# Side-chain replacements in a nanobody against Erwiniaceae hemolysin

The target was hemolysin from Erwiniaceae: MDKVYYLNKLRNCPSTDILDIVTSYMRKKLPGDDLSSFEGAYDHRKAELIMNETYSEVPSEVWRLVC

The starting nanobody, numbered sequentially along its chain, was: EVQLVESGGGLVQPGGSLRLSCAASGRLSGLLVMAWYRQAPGKGRELVAGILSDGFTFRADSVKGRFTISRDNAKNTLYLQMNSLRPEDTAVYYCVAKLRYYSGGGYTFLDYDDYWGQGTLVTVSS

The predicted pose of the binder on its target:
Amino acid sequence: MDKVYYLNKLRNCPSTDILDIVTSYMRKKLPGDDLSSFEGAYDHRKAELIMNETYSEVPSEVWRLVC
Amino acid sequence: EVQLVESGGGLVQPGGSLRLSCAASGRLSGLLVMAWYRQAPGKGRELVAGILSDGFTFRADSVKGRFTISRDNAKNTLYLQMNSLRPEDTAVYYCVAKLRYYSGGGYTFLDYDDYWGQGTLVTVSS
């Protein structure tokens, strides 16, 4: 599964505390080939929640603010 | 508008059990999650357990093996079964419903309506 698939699932998590717990469960069942895509989706959704905005592509300046 | 009514709190000895209930009423379209948070004296609120709209359940590590979360969809009631209670579980427990809010365009992932119950006190003490 690609990043968009996982991001759409993680967009059901409306806060960072819920996101972090839900993703901890998902990682236990994650196919190894999907790890990079999943972690990209997690980072993307976390940035959206911190910035309170939705992105199709997270801007570079946002990555500097949330990292 | 959503109303949440919690019940089931009380005083219990260590090792005891309680079952919390949260009855939800009102317009629940767009519901993303129902969850329990707790706030111990002098501490911030922390997430305890919850259920996503697709039925996916989750719990904080501190309560795994002791707490079970469930939902009766017909009654729109969220339950938290708390077993093997410890003094550190003493807190006010709040039920929360988070709904997706749509304003123009038919979707947005940025706007959420958060509804909180009044809280129910759980005291675990000898």

All structures and binding changes described here were predicted by computation, and none was measured.

## Round 1: F to P at position 56

The binder's F56, in CDR2, rested against target V22 and Y25. With proline in its place, predicted affinity diminished, and the starting design remained the current lead.

The proline could not be placed with confidence, so the reason was uncertain. Its small ring probably could not cover the helical surface that phenylalanine had reached.

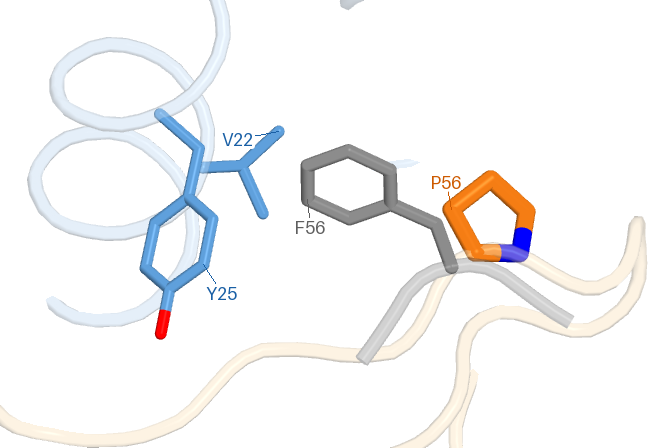
F to P at position 56 beside target V22 and Y25, with the old side chain gray, the new one orange and target residues blue. Throughout, dashed lines are the polar contacts of just the one model drawn; some don't hold up in repeat predictions, and the text doesn't count them.

## Round 2: K to V at position 98

In CDR3, the binder's K98 lay against target P14 and I18. Valine had essentially no effect on modelled binding and was not carried forward.

V98 kept the contact with P14 but no longer reached I18. Either that contact mattered little, or removing a charge from nonpolar surroundings made up for it.

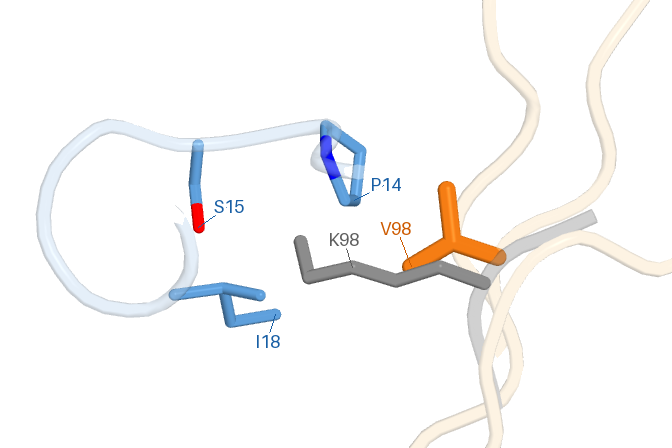
K to V at position 98, with target P14, S15 and I18.

## Round 3: R to L at position 59

The binder's R59, in CDR2, made a backbone hydrogen bond to target Y25. The leucine mutant looked like an improvement in the predictions and became the current lead.

L59 kept that bond, and the binder's F56 gained a contact with target M26. The unchanged bond could not explain the result, but the added packing or the removal of a positive charge may have helped.

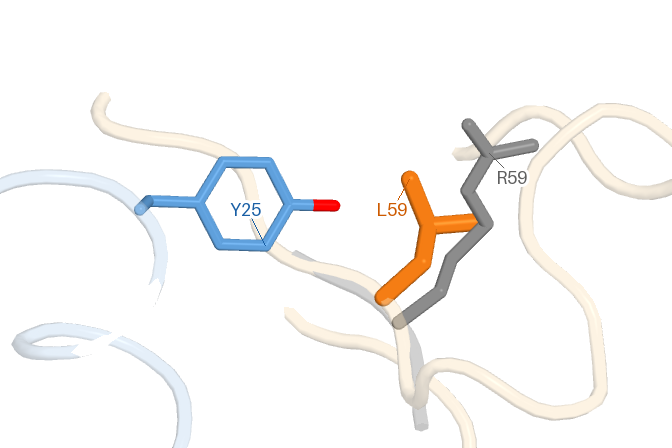
R to L at position 59, with target Y25.

## Round 4: F to K at position 56

The binder's F56 now covered target V22, Y25 and M26. The computed effect of lysine on binding was negative, so phenylalanine stayed.

K56 lost that packing and sat near the like charge of target K9, while the binder's L110 stopped packing against target T54. Together with the proline result, this suggested that the site needed a large hydrophobic side chain.

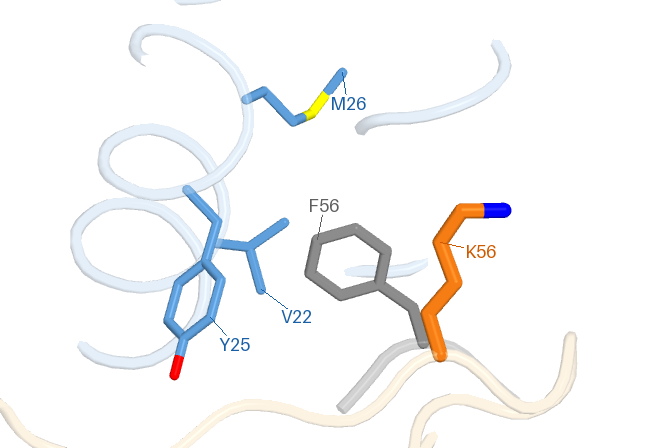
F to K at position 56, with target V22, Y25 and M26.

## Round 5: S to T at position 53

The binder's S53, in CDR2, only grazed target N12. With threonine, the binder was predicted to hold the target about as tightly, and the current lead stood.

T53 made no consistent contact with the target. With so slight an interaction at stake, an extra methyl group probably changed little.

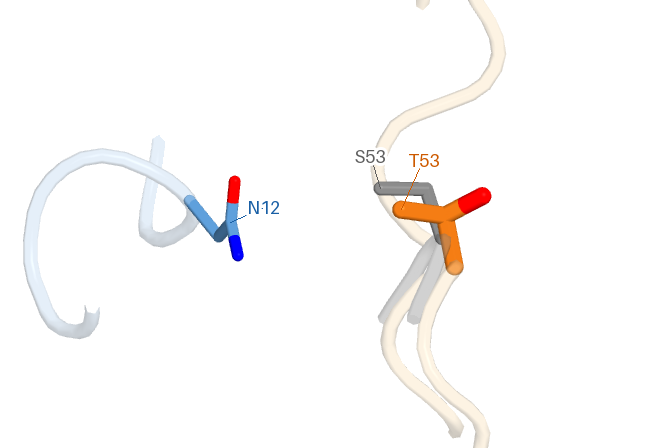
S to T at position 53, with target N12.

## Round 6: L to A at position 32

In the current lead, L32 of CDR1 brushed target N12 and P14. Predicted binding improved with alanine, and the replacement was carried forward.

A32 itself made only a faint contact with N12. Elsewhere, the binder's L52 settled against N12, its R100 formed a hydrogen bond to the same residue, and its F109 gained a backbone hydrogen bond to target R45. Trimming a bulky side chain may have let the other loops fit more closely.

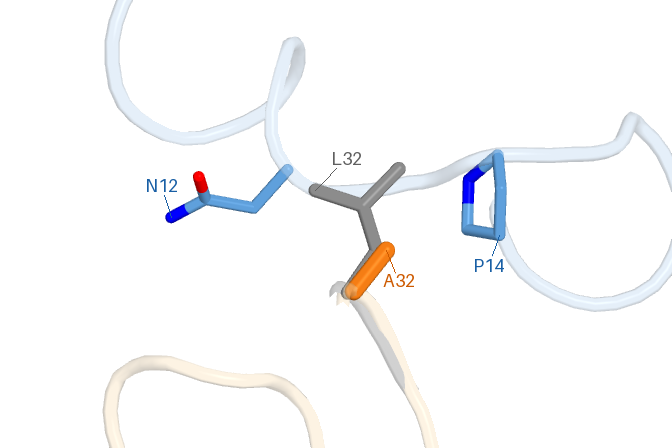
L to A at position 32, with target N12 and P14.

## Round 7: F to R at position 109

The binder's F109, in CDR3, leaned on target R11 and made a backbone hydrogen bond to target R45. Modelled affinity rose with arginine, and this variant became the current lead.

R109 traded those contacts for a salt bridge with target E53 and a hydrogen bond to the backbone of target N52, while the binder's L110 stopped packing on both. The binder's A32 now packed against target N12, its S53 hydrogen-bonded to N12, and its D54 exchanged a bond to N12 for a salt bridge with target K9. The new charge pairs plausibly drove the gain.

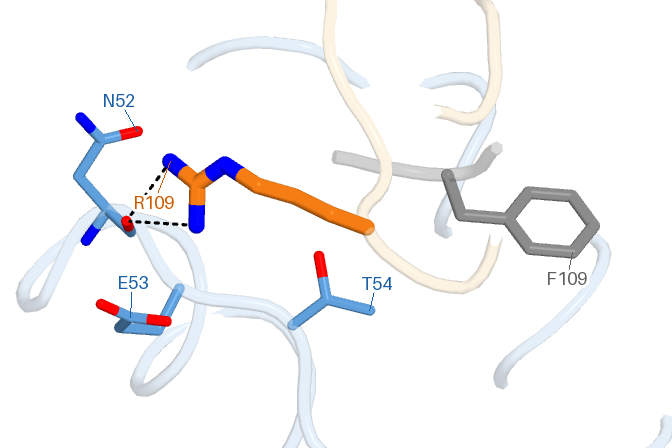
F to R at position 109, with the old binder laid onto the new pose beside target N52, E53 and T54.

## Round 8: Y to F at position 112

In CDR3, the binder's Y112 lay on target P14 and hydrogen-bonded to target R45 and the backbone of target R11. Phenylalanine proved neither favorable nor unfavorable in the predictions, so tyrosine stayed.

Lacking the hydroxyl, F112 lost those bonds but packed against target N12 and P14. The new packing may have compensated, or the bonds may have offered little advantage over bonds to water.

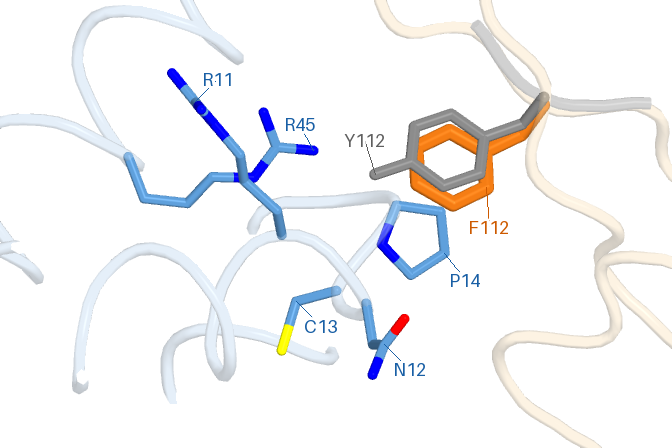
Y to F at position 112, with target R11, N12, C13, P14 and R45.

## Round 9: L to Y at position 110

The binder's L110, in CDR3, nestled against target R11 and T54 and made a backbone hydrogen bond to T54. The tyrosine mutant looked like a large step backward in predicted binding and was dropped.

Y110 only skimmed target R45 and T54. The binder's A32 and S53 lost their contacts with target N12, and its D54 gave up the salt bridge with target K9 for a hydrogen bond to N12. The ring was probably too bulky for the space leucine had filled.

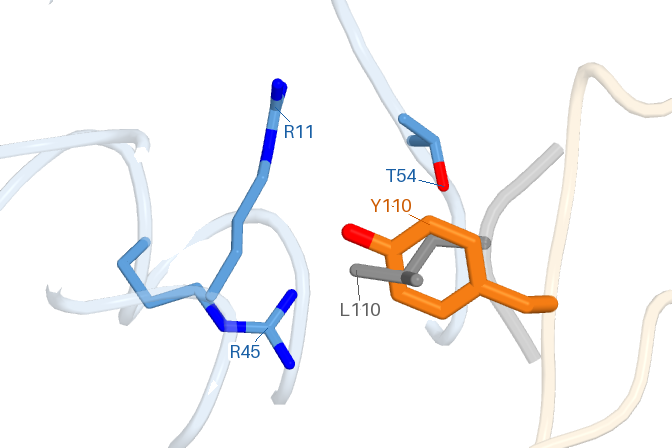
L to Y at position 110, with target R11, R45 and T54.

## Round 10: L to V at position 59

The binder's L59 met target Y25 through a backbone hydrogen bond. The predicted effect of valine on binding was neutral, and leucine was retained.

V59 made the same bond, although the binder's framework residue K64 no longer rested on Y25. An interaction made by the backbone can often survive a change of side chain, which likely explained the tolerance.

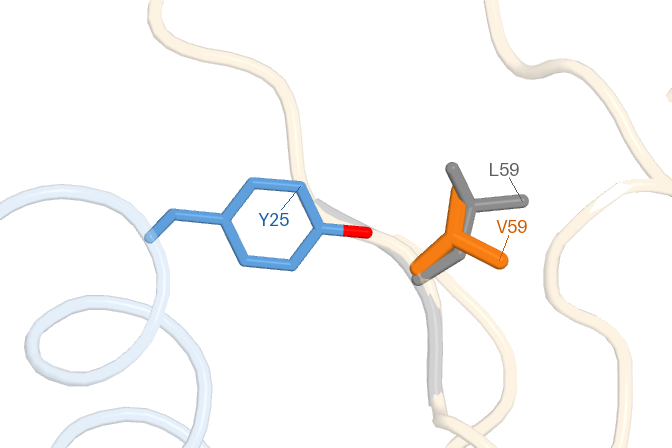
L to V at position 59, with target Y25.

## Round 11: A to D at position 32

The binder's A32 sat against target N12. With aspartate, the binder was expected to hold the target less tightly, so alanine stayed.

D32 hardly reached N12. The binder also lost the salt bridge from D54 to target K9 and the packing of L110 on target T54. Since alanine had outperformed both leucine and aspartate, this spot seemed to suit a small, uncharged residue.

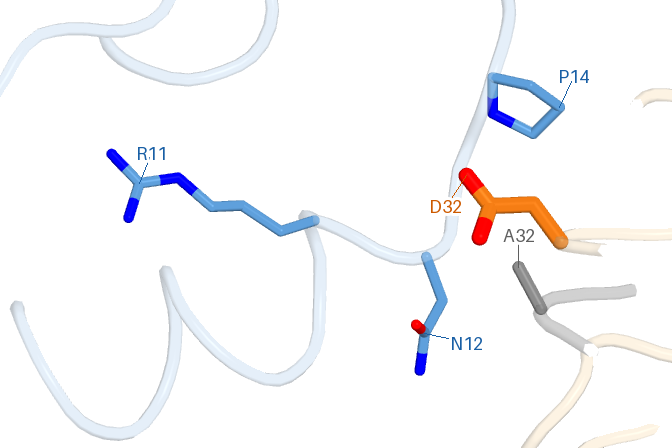
A to D at position 32, with target R11, N12 and P14.

## Round 12: L to R at position 110

The binder's L110 packed against target R11 and T54, with a backbone hydrogen bond to the latter. Relative to the current lead, computed binding deteriorated sharply with arginine, which was set aside.

R110 made only glancing contacts with target R11, N52 and T54. The binder's A32, S53 and R100 all lost their hold on target N12, while its D54 and D111 gained hydrogen bonds to target N12 and N52, respectively. A long, positive side chain probably fitted poorly beside the like charge of R11.

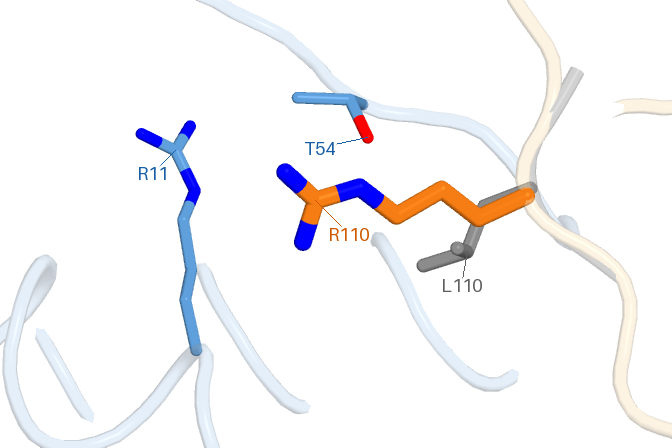
L to R at position 110, with the old binder laid onto the new pose beside target R11 and T54.

## Round 13: K to V at position 98

In the current lead, the binder's K98 packed only against target P14. Predicted affinity improved with valine, and this variant took over as the current lead.

V98 also lay on P14, so the contacts did not explain the gain. The same replacement had been neutral in round 2, when it cost a contact with target I18. With that contact already gone, a compact nonpolar residue may have offered a net benefit. The worth of a replacement can depend on the rest of the design.

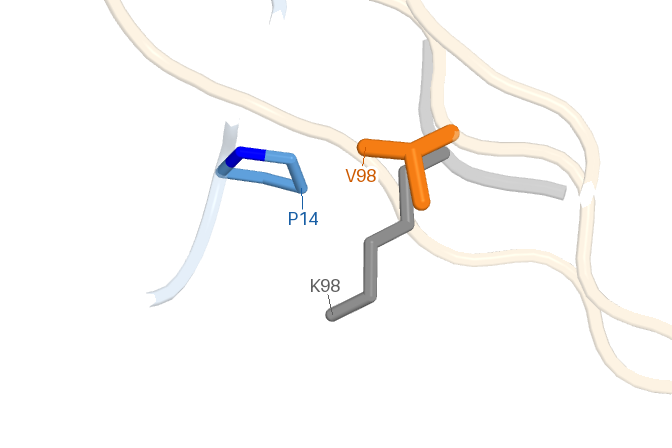
K to V at position 98, with target P14.

## Round 14: L to W at position 59

The binder's L59 still made its backbone hydrogen bond to target Y25. Tryptophan had no appreciable effect on the modelled interaction, and leucine stayed.

W59 kept the bond and added packing against Y25, without evident benefit. Leucine had beaten arginine and tied with valine and tryptophan, suggesting that shedding the positive charge mattered more here than size.

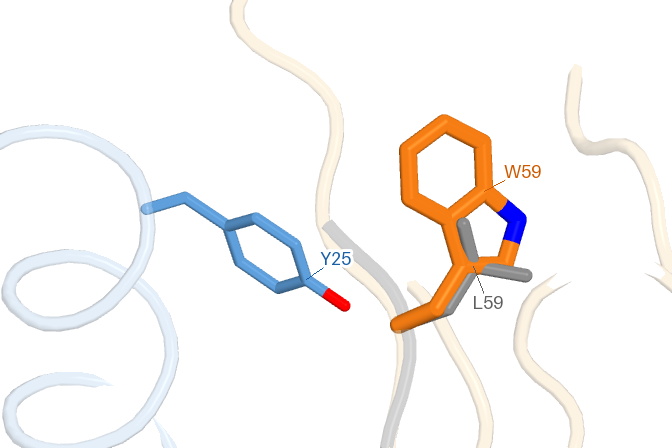
L to W at position 59, with target Y25.

## Round 15: L to P at position 110

The binder's L110 touched target R11 and T54 and hydrogen-bonded to T54 through its backbone. In the predictions, the proline mutant looked like a major setback, and the current lead stood.

P110 still rested on T54 but lost the bond and the R11 contact, and the binder's R100 lost its bond to target N12. Proline has no amide hydrogen to donate and restricts the backbone, either of which could have spoiled leucine's close fit.

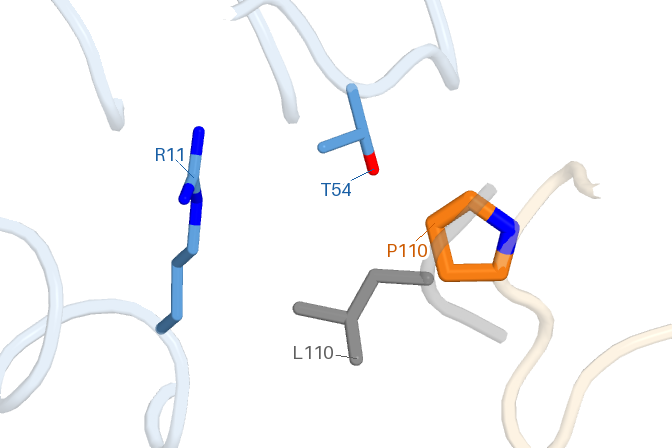
L to P at position 110, with target R11 and T54.

## Round 16: T to S at position 108

The binder's T108, in CDR3, lightly touched target T54. The effect of serine on computed binding was neutral, so threonine was kept.

S108 made the same marginal contact, suggesting that threonine's methyl group contributed little.

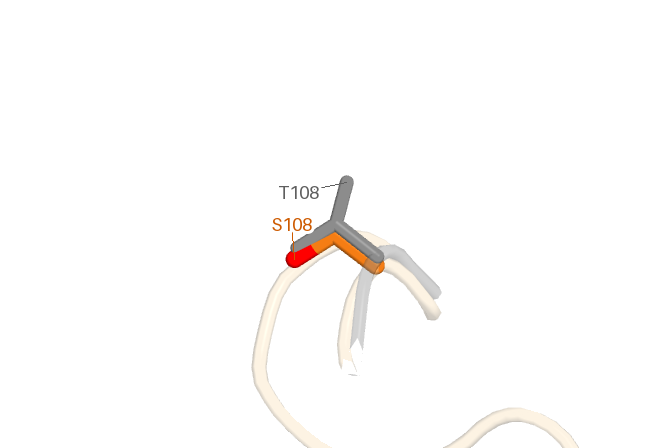
T to S at position 108, with no target residue close enough to be drawn.

## Round 17: R to S at position 100

The binder's R100, in CDR3, hydrogen-bonded to target N12. With serine, the binder was predicted to grip the target far less tightly, and arginine stayed.

S100 had no stable contact with the target. The binder's L110 also lost its backbone hydrogen bond to target T54, while its T108 gained one. Serine was probably too short to reach N12, and the loop may have shifted without that anchor.

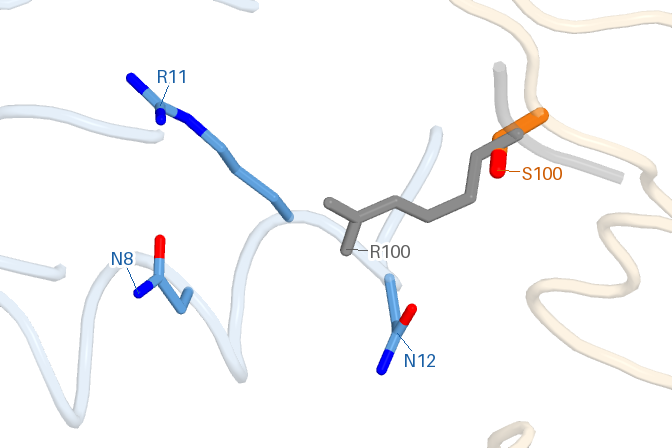
R to S at position 100, with target N8, R11 and N12.

## Round 18: F to V at position 58

In CDR2, the binder's F58 spanned target I18, I21, V22 and Y25. Modelled affinity fell with valine, and the replacement was not kept.

V58 lost I18 but kept the other contacts. The binder's L47 also came away from target I21, and its L52 from target N12. Although hydrophobic, valine seemed too small to fill this patch.

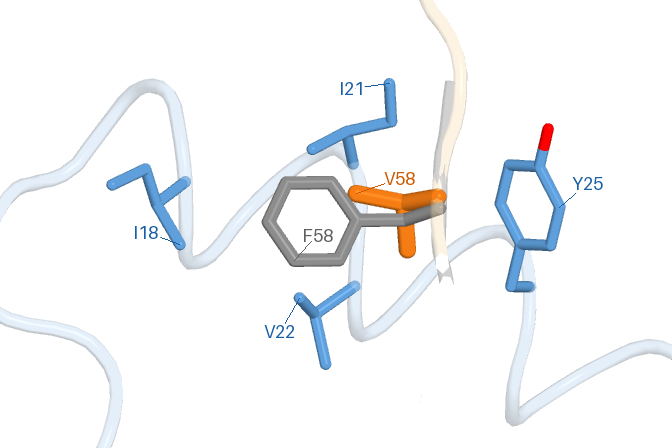
F to V at position 58, with target I18, I21, V22 and Y25.

## The best design and what the predictions favored

The best design was the variant from round 13, which had a confidently modelled interface and was predicted to bind far better than the start. It carried L to A at position 32, R to L at position 59, K to V at position 98 and F to R at position 109.

Its sequence was: EVQLVESGGGLVQPGGSLRLSCAASGRLSGLAVMAWYRQAPGKGRELVAGILSDGFTFLADSVKGRFTISRDNAKNTLYLQMNSLRPEDTAVYYCVAVLRYYSGGGYTRLDYDDYWGQGTLVTVSS

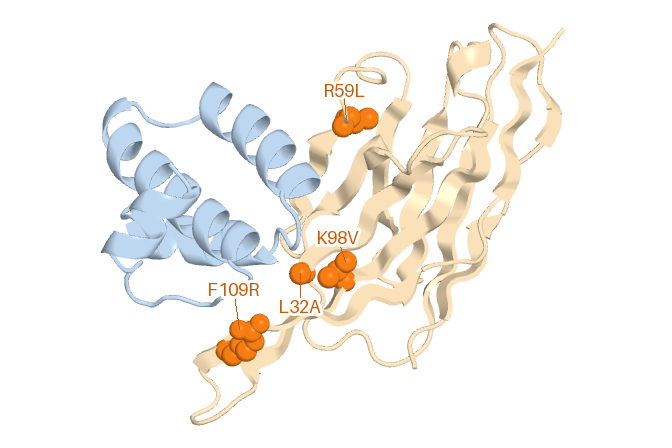
The whole final complex, with the target pale blue, the binder pale orange and the side chains that differ from the start as orange spheres.

The predictions favored broad hydrophobic cover of the target's helical face at I18, I21, V22, Y25 and M26. The binder's aromatic F56 and F58 supplied much of it, alongside V33, L47 and L52, which were never varied.

Around target N12 and P14, they favored a small, uncharged residue at binder position 32, a long hydrogen-bond donor at 100 and, once the other replacements were present, valine at 98. At the target's N52 to T54 loop, they favored arginine at binder position 109, paired with target E53, and leucine at 110 with its backbone hydrogen bond intact. Binder position 59 accepted nonpolar side chains of varied size, while 53, 108 and 112 tolerated conservative replacements.

The binder changes predicted to cost most were tyrosine, arginine or proline at 110 and serine at 100. The predictions also argued against proline or lysine at 56, valine at 58 and aspartate at 32.